# Mutations in a minibinder against a VOC domain-containing protein

The target is a protein containing a vicinal oxygen chelate (VOC) domain, and the sequence used here may cover only one domain. The site consists of a short helix, the loop leading into it, and nearby parts of another loop and a strand.

Target sequence: MLAALDHVQLAAPPGTEDALRAFYTGALGMTEIPKPPVLAARGGCWFRAGSVQLHVGVERDFRPAKKAHPGLRVTGIDALAARLTAHGAPVTWDDDLPGHRRFYSEDPAGNRLEFLQPH

Starting minibinder, 66 residues: VRVVDALLDPDGILYAALELDDRIHAAVAEVDPDAPDGALVEFEARVRTDDGERELRVSTRVRRAR

Co-folded model of the target and the binder:
């Protein structure tokens, strides 16, 4: 039986880790968590906020997907959008999902992200 | 104007969502970084309307980022 989503693996080009840290810890308020030593040599960075865990791995020929993305349930979505905007991240609202307030953004590597809050 | 939400980061930066004329506006302000959760704070916000930019003086209770 599936039990839970353990994490989402994202990718980024080499050398973006400092920008990713600024985005995920600063703009999103996540905490960076340590990689196991055997994996740390690969680069990249891992982040957590409560039960949400995102792993960003290095991929040399990375190109961001245009459609594939994680959807992240949030609280205080309007204040989050204000904080992302202040950090220079794009914020694109839509109302196409009934019963939710949501917007899309991108991390510094160009990964599409969806943030949503039930009414 | 109505304050939809106001989130205070540990460094004293307040991120607010304001409703004016059925639209949500983002606002950023510096406030006391030691203001407790639920404290009433006053700040100035600039919002863009159809008639141009307005400066508003706003009071709201904040919640601390955590």
């Amino acid at each position: 039986m599936l039990a839970a989503l353990d994490h989402v693996q994202l990718a980024a080009p080499p050398g973006t880790e400092d920008a990713l840290r600024a985005f995920y810890t600063g703009a999103l308020g996540m905490t960076e968590i340590p990689k196991p030593p055997v994996l740390a040599a690969r680069g990249g960075c891992w982040f957590r906020a409560g039960s949400v865990q995102l792993h960003v791995g290095v991929e040399r020929d990375f190109r961001p997907a245009k459609k594939a993305h994680p959807g992240l349930r949030v609280t205080g979505i309007d204040a989050l959008a204000a904080r992302l905007t202040a950090h220079g991240a794009p914020v694109t609202w839509d109302d196409d999902l009934p019963g939710h307030r949501r917007f899309y953004s991108e991390d510094p590597a160009g990964n599409r992200l969806e943030f949503l809050q039930p009414h | 104007v109505r304050v939809v939400d106001a989130l205070l980061d540990p460094d004293g930066i307040l991120y607010a969502a304001l409703e004016l004329d059925d639209r949500i506006h983002a606002a950023v302000a510096e406030v006391d970084p030691d203001a407790p959760d639920g404290a009433l704070v006053e700040f100035e916000a600039r919002v863009r309307t159809d008639d141009g930019e307005r400066e508003l003086r706003v009071s709201t209770r904040v919640r601390r980022a955590r």

The target helix presents acidic D78, small A79, A82 and A86, and basic R83. Target G76 precedes it, G29 to T31 lie in the other loop, and R101 lies on the strand. All structures and statements about binding here come from computation, not experiment. Each mutant is made from and compared with the template, meaning the best design so far.

## A65L

A65L is predicted to reduce binding. Binder A65, in the C-terminal loop, only grazes target R83, and with leucine the model finds no reliable binding arrangement. The larger side chain may fit poorly, although so faint a contact explains little. The starting design remains the template.

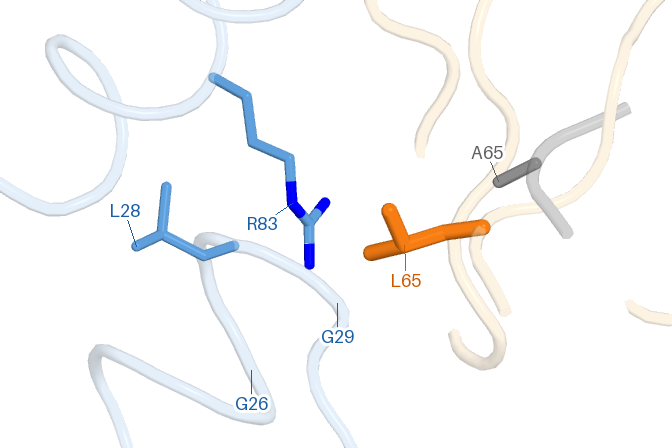
Binder mutation A65L, with the old side chain in gray, the new one in orange, and target G26, L28, G29 and R83 in blue. The close-ups each come from a single predicted structure, whose polar contacts are dashed; the text goes by what most predictions agree on, which may be fewer bonds.

## D9E and A26Y

Together, D9E and A26Y are expected to hurt binding. Binder D9, on strand 1, forms a salt bridge with target R83, while A26, on strand 3, rests against target A82. The mutant cannot be placed with confidence. Glutamate keeps the charge but changes its reach, and tyrosine may crowd the helix; either could be responsible.

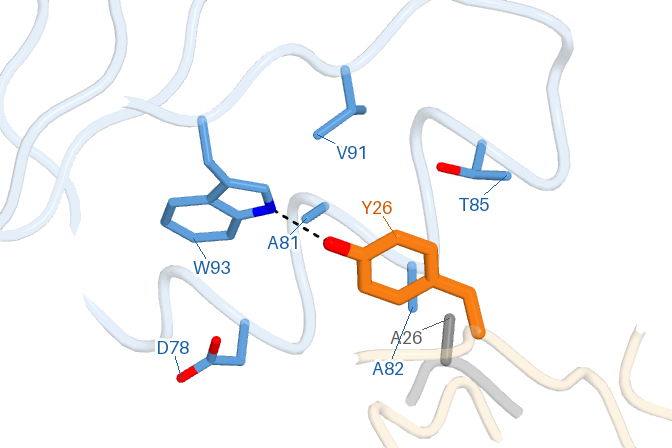
Binder A26Y with target D78, A81, A82, T85, V91 and W93.

## R63N

The R63N mutant is predicted to bind more weakly. Binder R63, on strand 5, makes only glancing contact with target G76 and A79, yet the asparagine variant has no dependable docked position. These marginal contacts do not account for the loss.

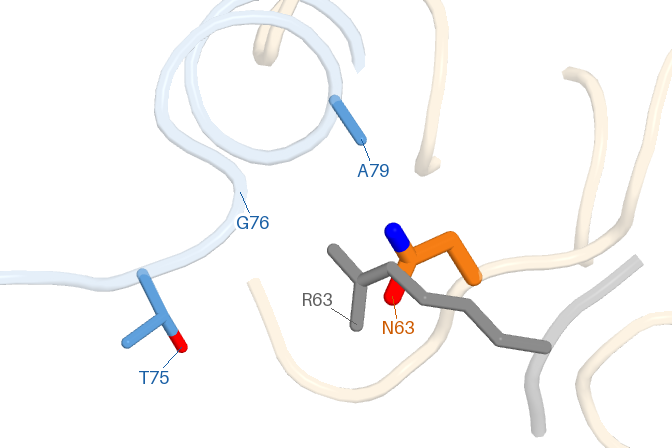
Binder R63N, overlaid on the template's pose, with target T75, G76 and A79.

## V4R and A17G

With V4R and A17G, predicted binding is improved. Binder V4 on strand 1 and A17 on strand 2 both lie against target D78. The new R4 forms a salt bridge with that aspartate, despite approaching the like charge of target R101, while G17 only brushes target D78 and A79.

Binder D5 also gains packing against target G76 and a hydrogen bond to the backbone of target D78, whose negative charge is now close by. Arginine plausibly suits the acidic neighbour better than valine, and glycine may allow a closer approach, but their contributions are not separated. Both mutations enter the template.

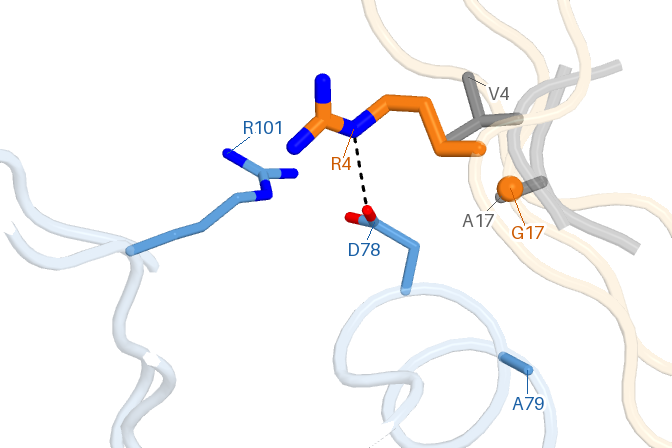
Binder V4R and A17G with target D78, A79 and R101.

## D5A

D5A is predicted to be highly damaging. In the template, binder D5 on strand 1 nestles against target G76, D78 and A79 and hydrogen-bonds to the backbone of the latter two. The first turn of a helix exposes amide NH groups, which a carboxylate is well suited to cap. Alanine cannot do this, which probably explains why no convincing complex emerges.

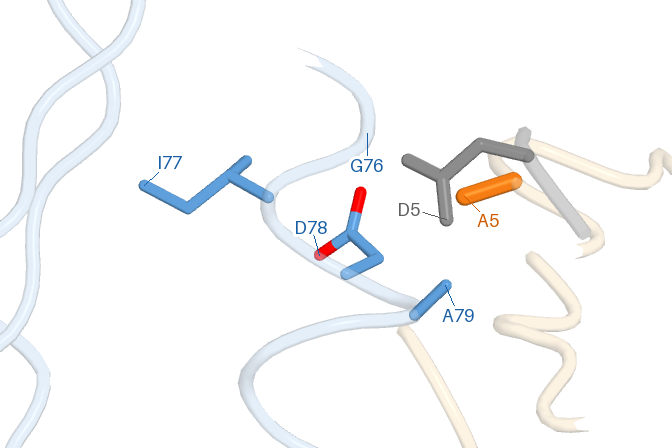
Binder D5A, superposed on the template's pose, with target G76, I77, D78 and A79.

## Y15I

By the model, Y15I makes the design far less likely to bind. Binder Y15, on strand 2, lies across target A79, A82 and R83, whereas the mutant's placement is uncertain. A shorter, branched isoleucine presumably cannot cover this helix face as the broad aromatic ring does.

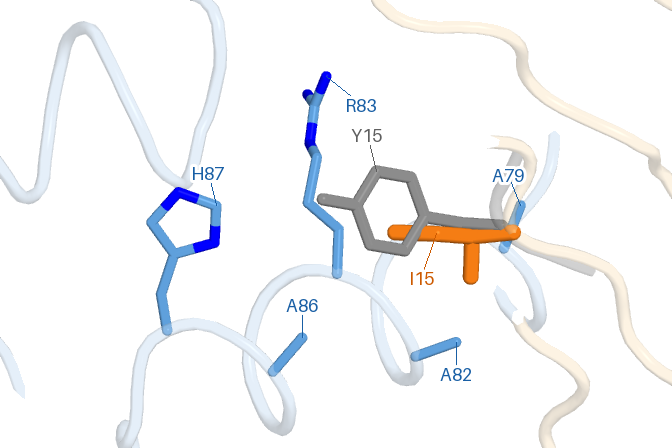
Binder Y15I, laid onto the template's pose, with target A79, A82, R83, A86 and H87.

## R63T

R63T is expected to help binding. Binder R63 now skims target T75 and G76, and threonine makes no persistent target contact. Elsewhere, binder D5 adds a hydrogen bond to the backbone of target I77. Removing arginine seems an insufficient explanation, since asparagine is unfavorable in the starting design. Threonine's preference for strands may instead help the sheet settle against the helix. T63 is carried forward.

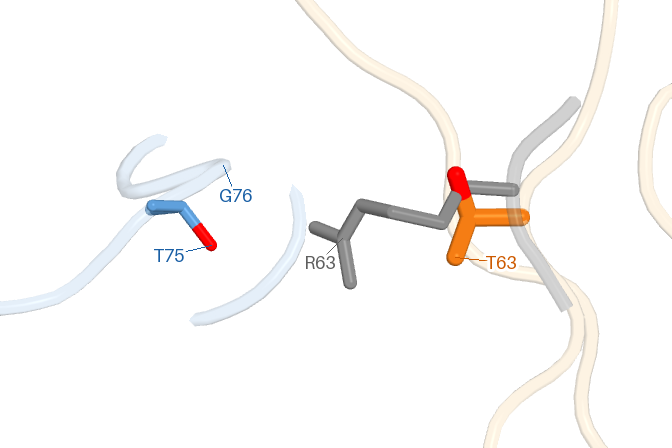
Binder R63T beside target T75 and G76.

## D5G and R66P

Combining D5G with R66P greatly reduces predicted binding, and no well-defined complex remains. Glycine removes the binder carboxylate that bonds to the target backbone from I77 to A79. Proline constrains the binder's last residue, which only lightly meets target G29. Given D5A, the loss of aspartate could suffice, although proline may contribute.

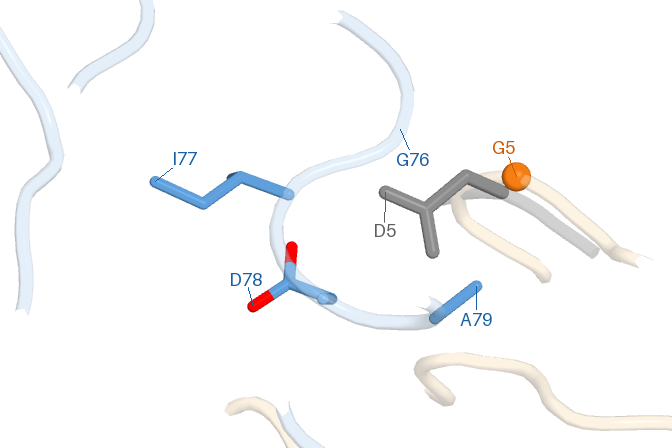
Binder D5G, overlaid on the template's pose, with target G76 to A79.

## D5F and A65G

The mutant carrying D5F and A65G is predicted to bind much more weakly, and its position on the target is unresolved. Phenylalanine puts a bulky ring where binder D5 hydrogen-bonds to the start of the target helix. Glycine removes a methyl group that scarcely reaches target R83. The change at position 5 is the likelier cause, but this pair does not isolate it.

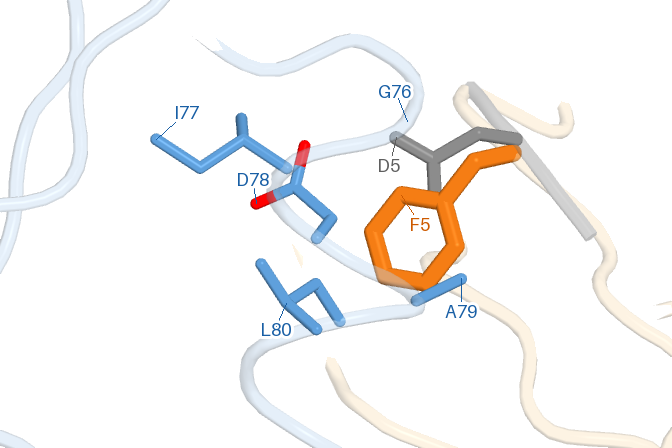
Binder D5F, superposed on the template's pose, with target G76 to L80.

## L8V

L8V is predicted to be strongly advantageous. Neither leucine nor valine at this strand 1 position keeps contact with the target, so the effect appears indirect. Binder R66 gains a hydrogen bond to target T31 and, through its own backbone, another to target R83. Meanwhile, binder D9 loses its salt bridge with target R83, and binder I24 no longer rests on target R101.

The smaller, strand-favoring valine may alter the binder's internal packing so that its tail meets the target more closely. V8 joins the template.

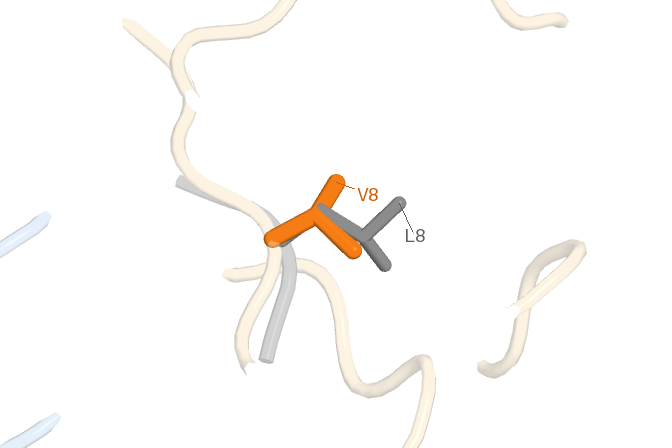
Binder L8V, with no target residue near enough to be drawn.

## D5F

On its own, D5F is expected to hurt binding severely. Binder D5 still bonds to the backbone of target I77, D78 and A79, and the phenylalanine mutant has no trustworthy placement. In this template, D5F is therefore damaging without A65G, probably because a nonpolar ring cannot satisfy the exposed amides.

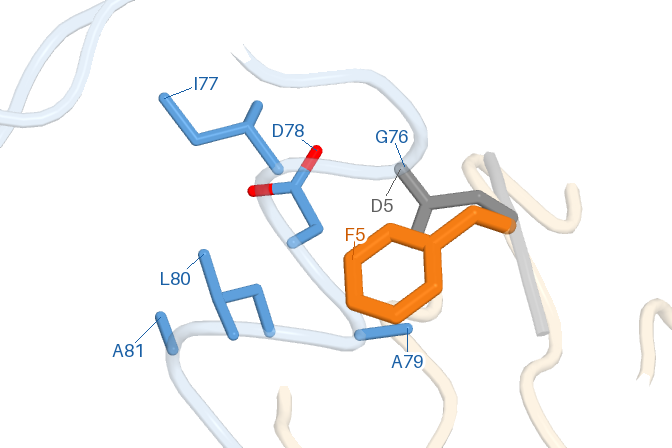
Binder D5F, laid onto the template's pose, with target G76 to A81.

## R4V and D5E

Predicted binding is sharply reduced by R4V with D5E, and the model cannot settle on a complex. Returning binder position 4 to valine removes the charge that pairs with target D78. Glutamate preserves the charge of binder D5, but its extra methylene may misalign the carboxylate with the target backbone. Because both change at once, glutamate cannot be judged alone.

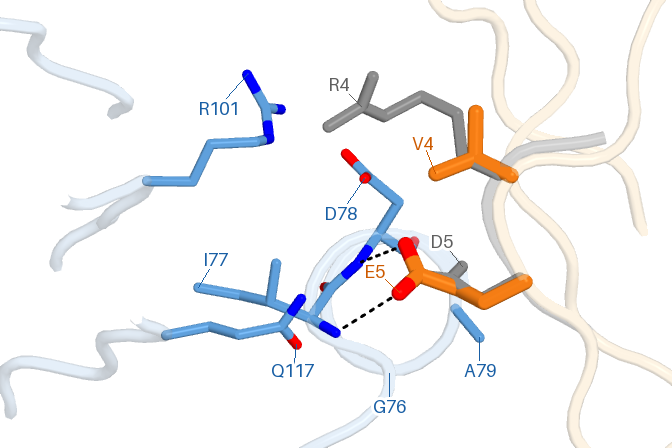
Binder R4V and D5E with target G76 to A79, R101 and Q117.

## A16I

A16I leaves the design much less likely to bind, by the model. Binder A16, on strand 2, sits at the edge of contact with target D78, A79 and A82, and the isoleucine variant does not dock reliably. Added bulk may hold the sheet away from the helix or disturb the binder's own packing.

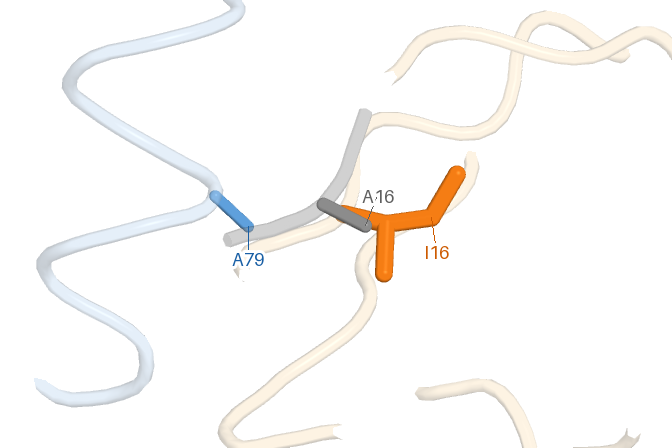
Binder A16I beside target A79.

## D9S and A16L

The pairing of D9S and A16L is predicted to be very damaging, with no clear binding geometry. Binder D9 has only marginal contact with target R83 in this template, so serine has no salt bridge to break there. Leucine, like isoleucine, enlarges binder position 16 near the target helix. Crowding is a plausible shared cause, though an effect of D9S is not excluded.

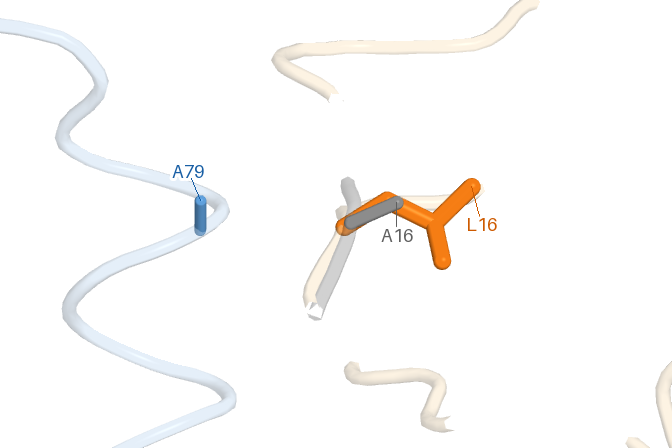
Binder A16L beside target A79.

## R4Y

The R4Y mutant is predicted to bind far more weakly. Tyrosine cannot reproduce the salt bridge from binder R4 to target D78, and the modelled complex becomes uncertain. Any relief of repulsion from target R101 appears not to compensate. This supports a role for positive charge at position 4, although the ring's shape may also matter.

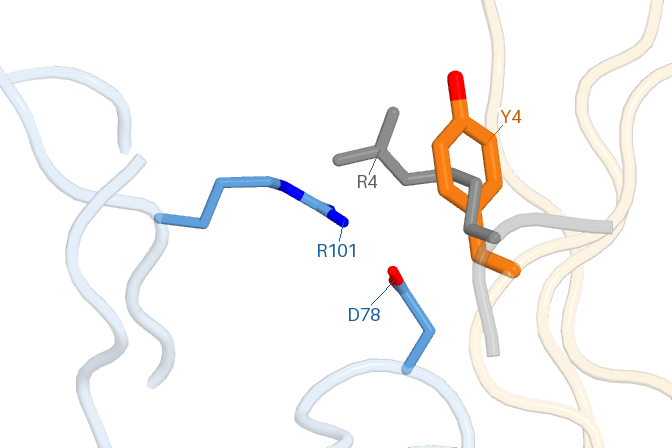
Binder R4Y with target D78 and R101.

## D9W

D9W greatly reduces predicted binding. The tryptophan lies against target R83, which binder D9 hardly reaches, but binder R66 loses its packing with target G29 and its hydrogen bonds to target T31 and R83. The large ring may displace the binder's tail, so that a local gain costs more valuable contacts nearby.

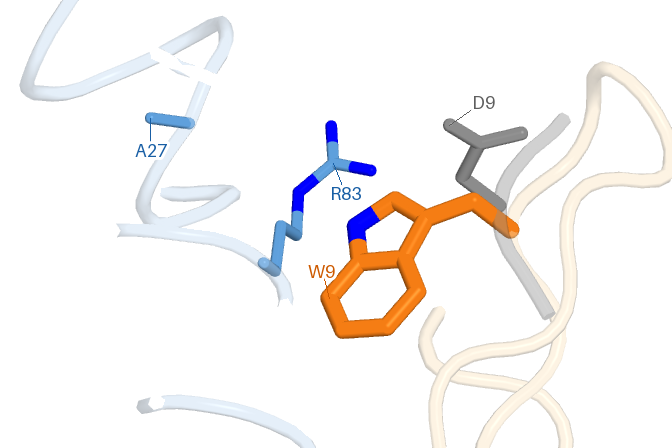
Binder D9W with target A27 and R83.

## D5S and R66Q

D5S with R66Q is expected to hurt binding substantially, and the model gives no assured placement. Serine can form hydrogen bonds but lacks the reach and charge that binder D5 brings to the target helix. Glutamine is shorter than binder R66 and may not maintain its contacts with target G29 and T31. Either change could contribute, and neither is retained.

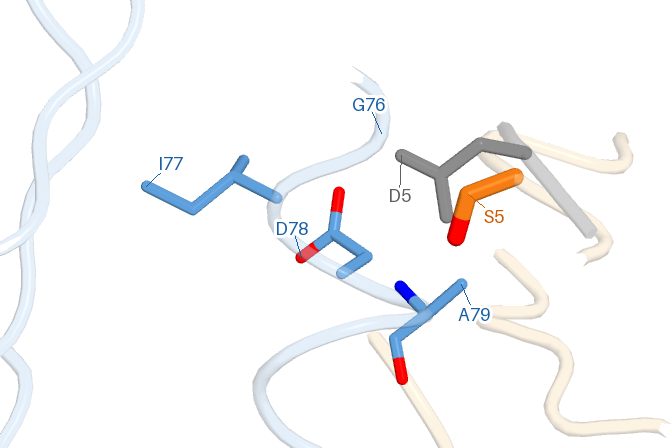
Binder D5S, overlaid on the template's pose, with target G76 to A79.

## The design with V4R, L8V, A17G and R63T

The best design overall carries V4R, L8V, A17G and R63T. It is predicted to bind much more tightly than the starting minibinder, and its interface is modelled with confidence.

Final sequence: VRVRDALVDPDGILYAGLELDDRIHAAVAEVDPDAPDGALVEFEARVRTDDGERELRVSTRVTRAR

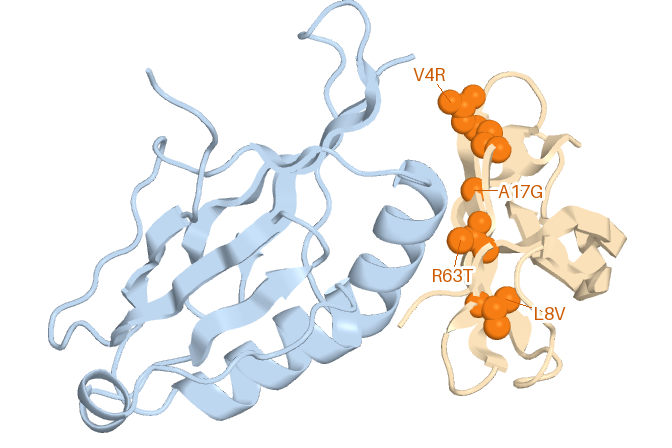
The whole final complex, with the target in pale blue, the binder in pale orange, and side chains that differ from the start as orange spheres.

## What the target favors in a binder

The predictions favor aspartate at binder position 5, where it appears to cap the target helix through the backbone of I77, D78 and A79. Every mutant that replaces it fares far worse, although only alanine and phenylalanine are tested alone. Beside it, they favor arginine at binder position 4, paired with target D78.

Along the helix, the model prefers the broad ring of binder Y15 to isoleucine for covering target A79, A82, R83 and A86. Binder L7, I24 and A26 add packing against target A79, D78 and A82, respectively. At the edge of the site, the long, polar binder R66 reaches target G29, T31 and R83, though its side chain is never tested alone.

Positions with little or no target contact also matter: the predictions favor valine at binder position 8, threonine at 63 and, together with R4, glycine at 17. They disfavor losing the polar contacts at the start of the target helix, and adding bulky side chains at binder positions 9, 16, 65 and possibly 26.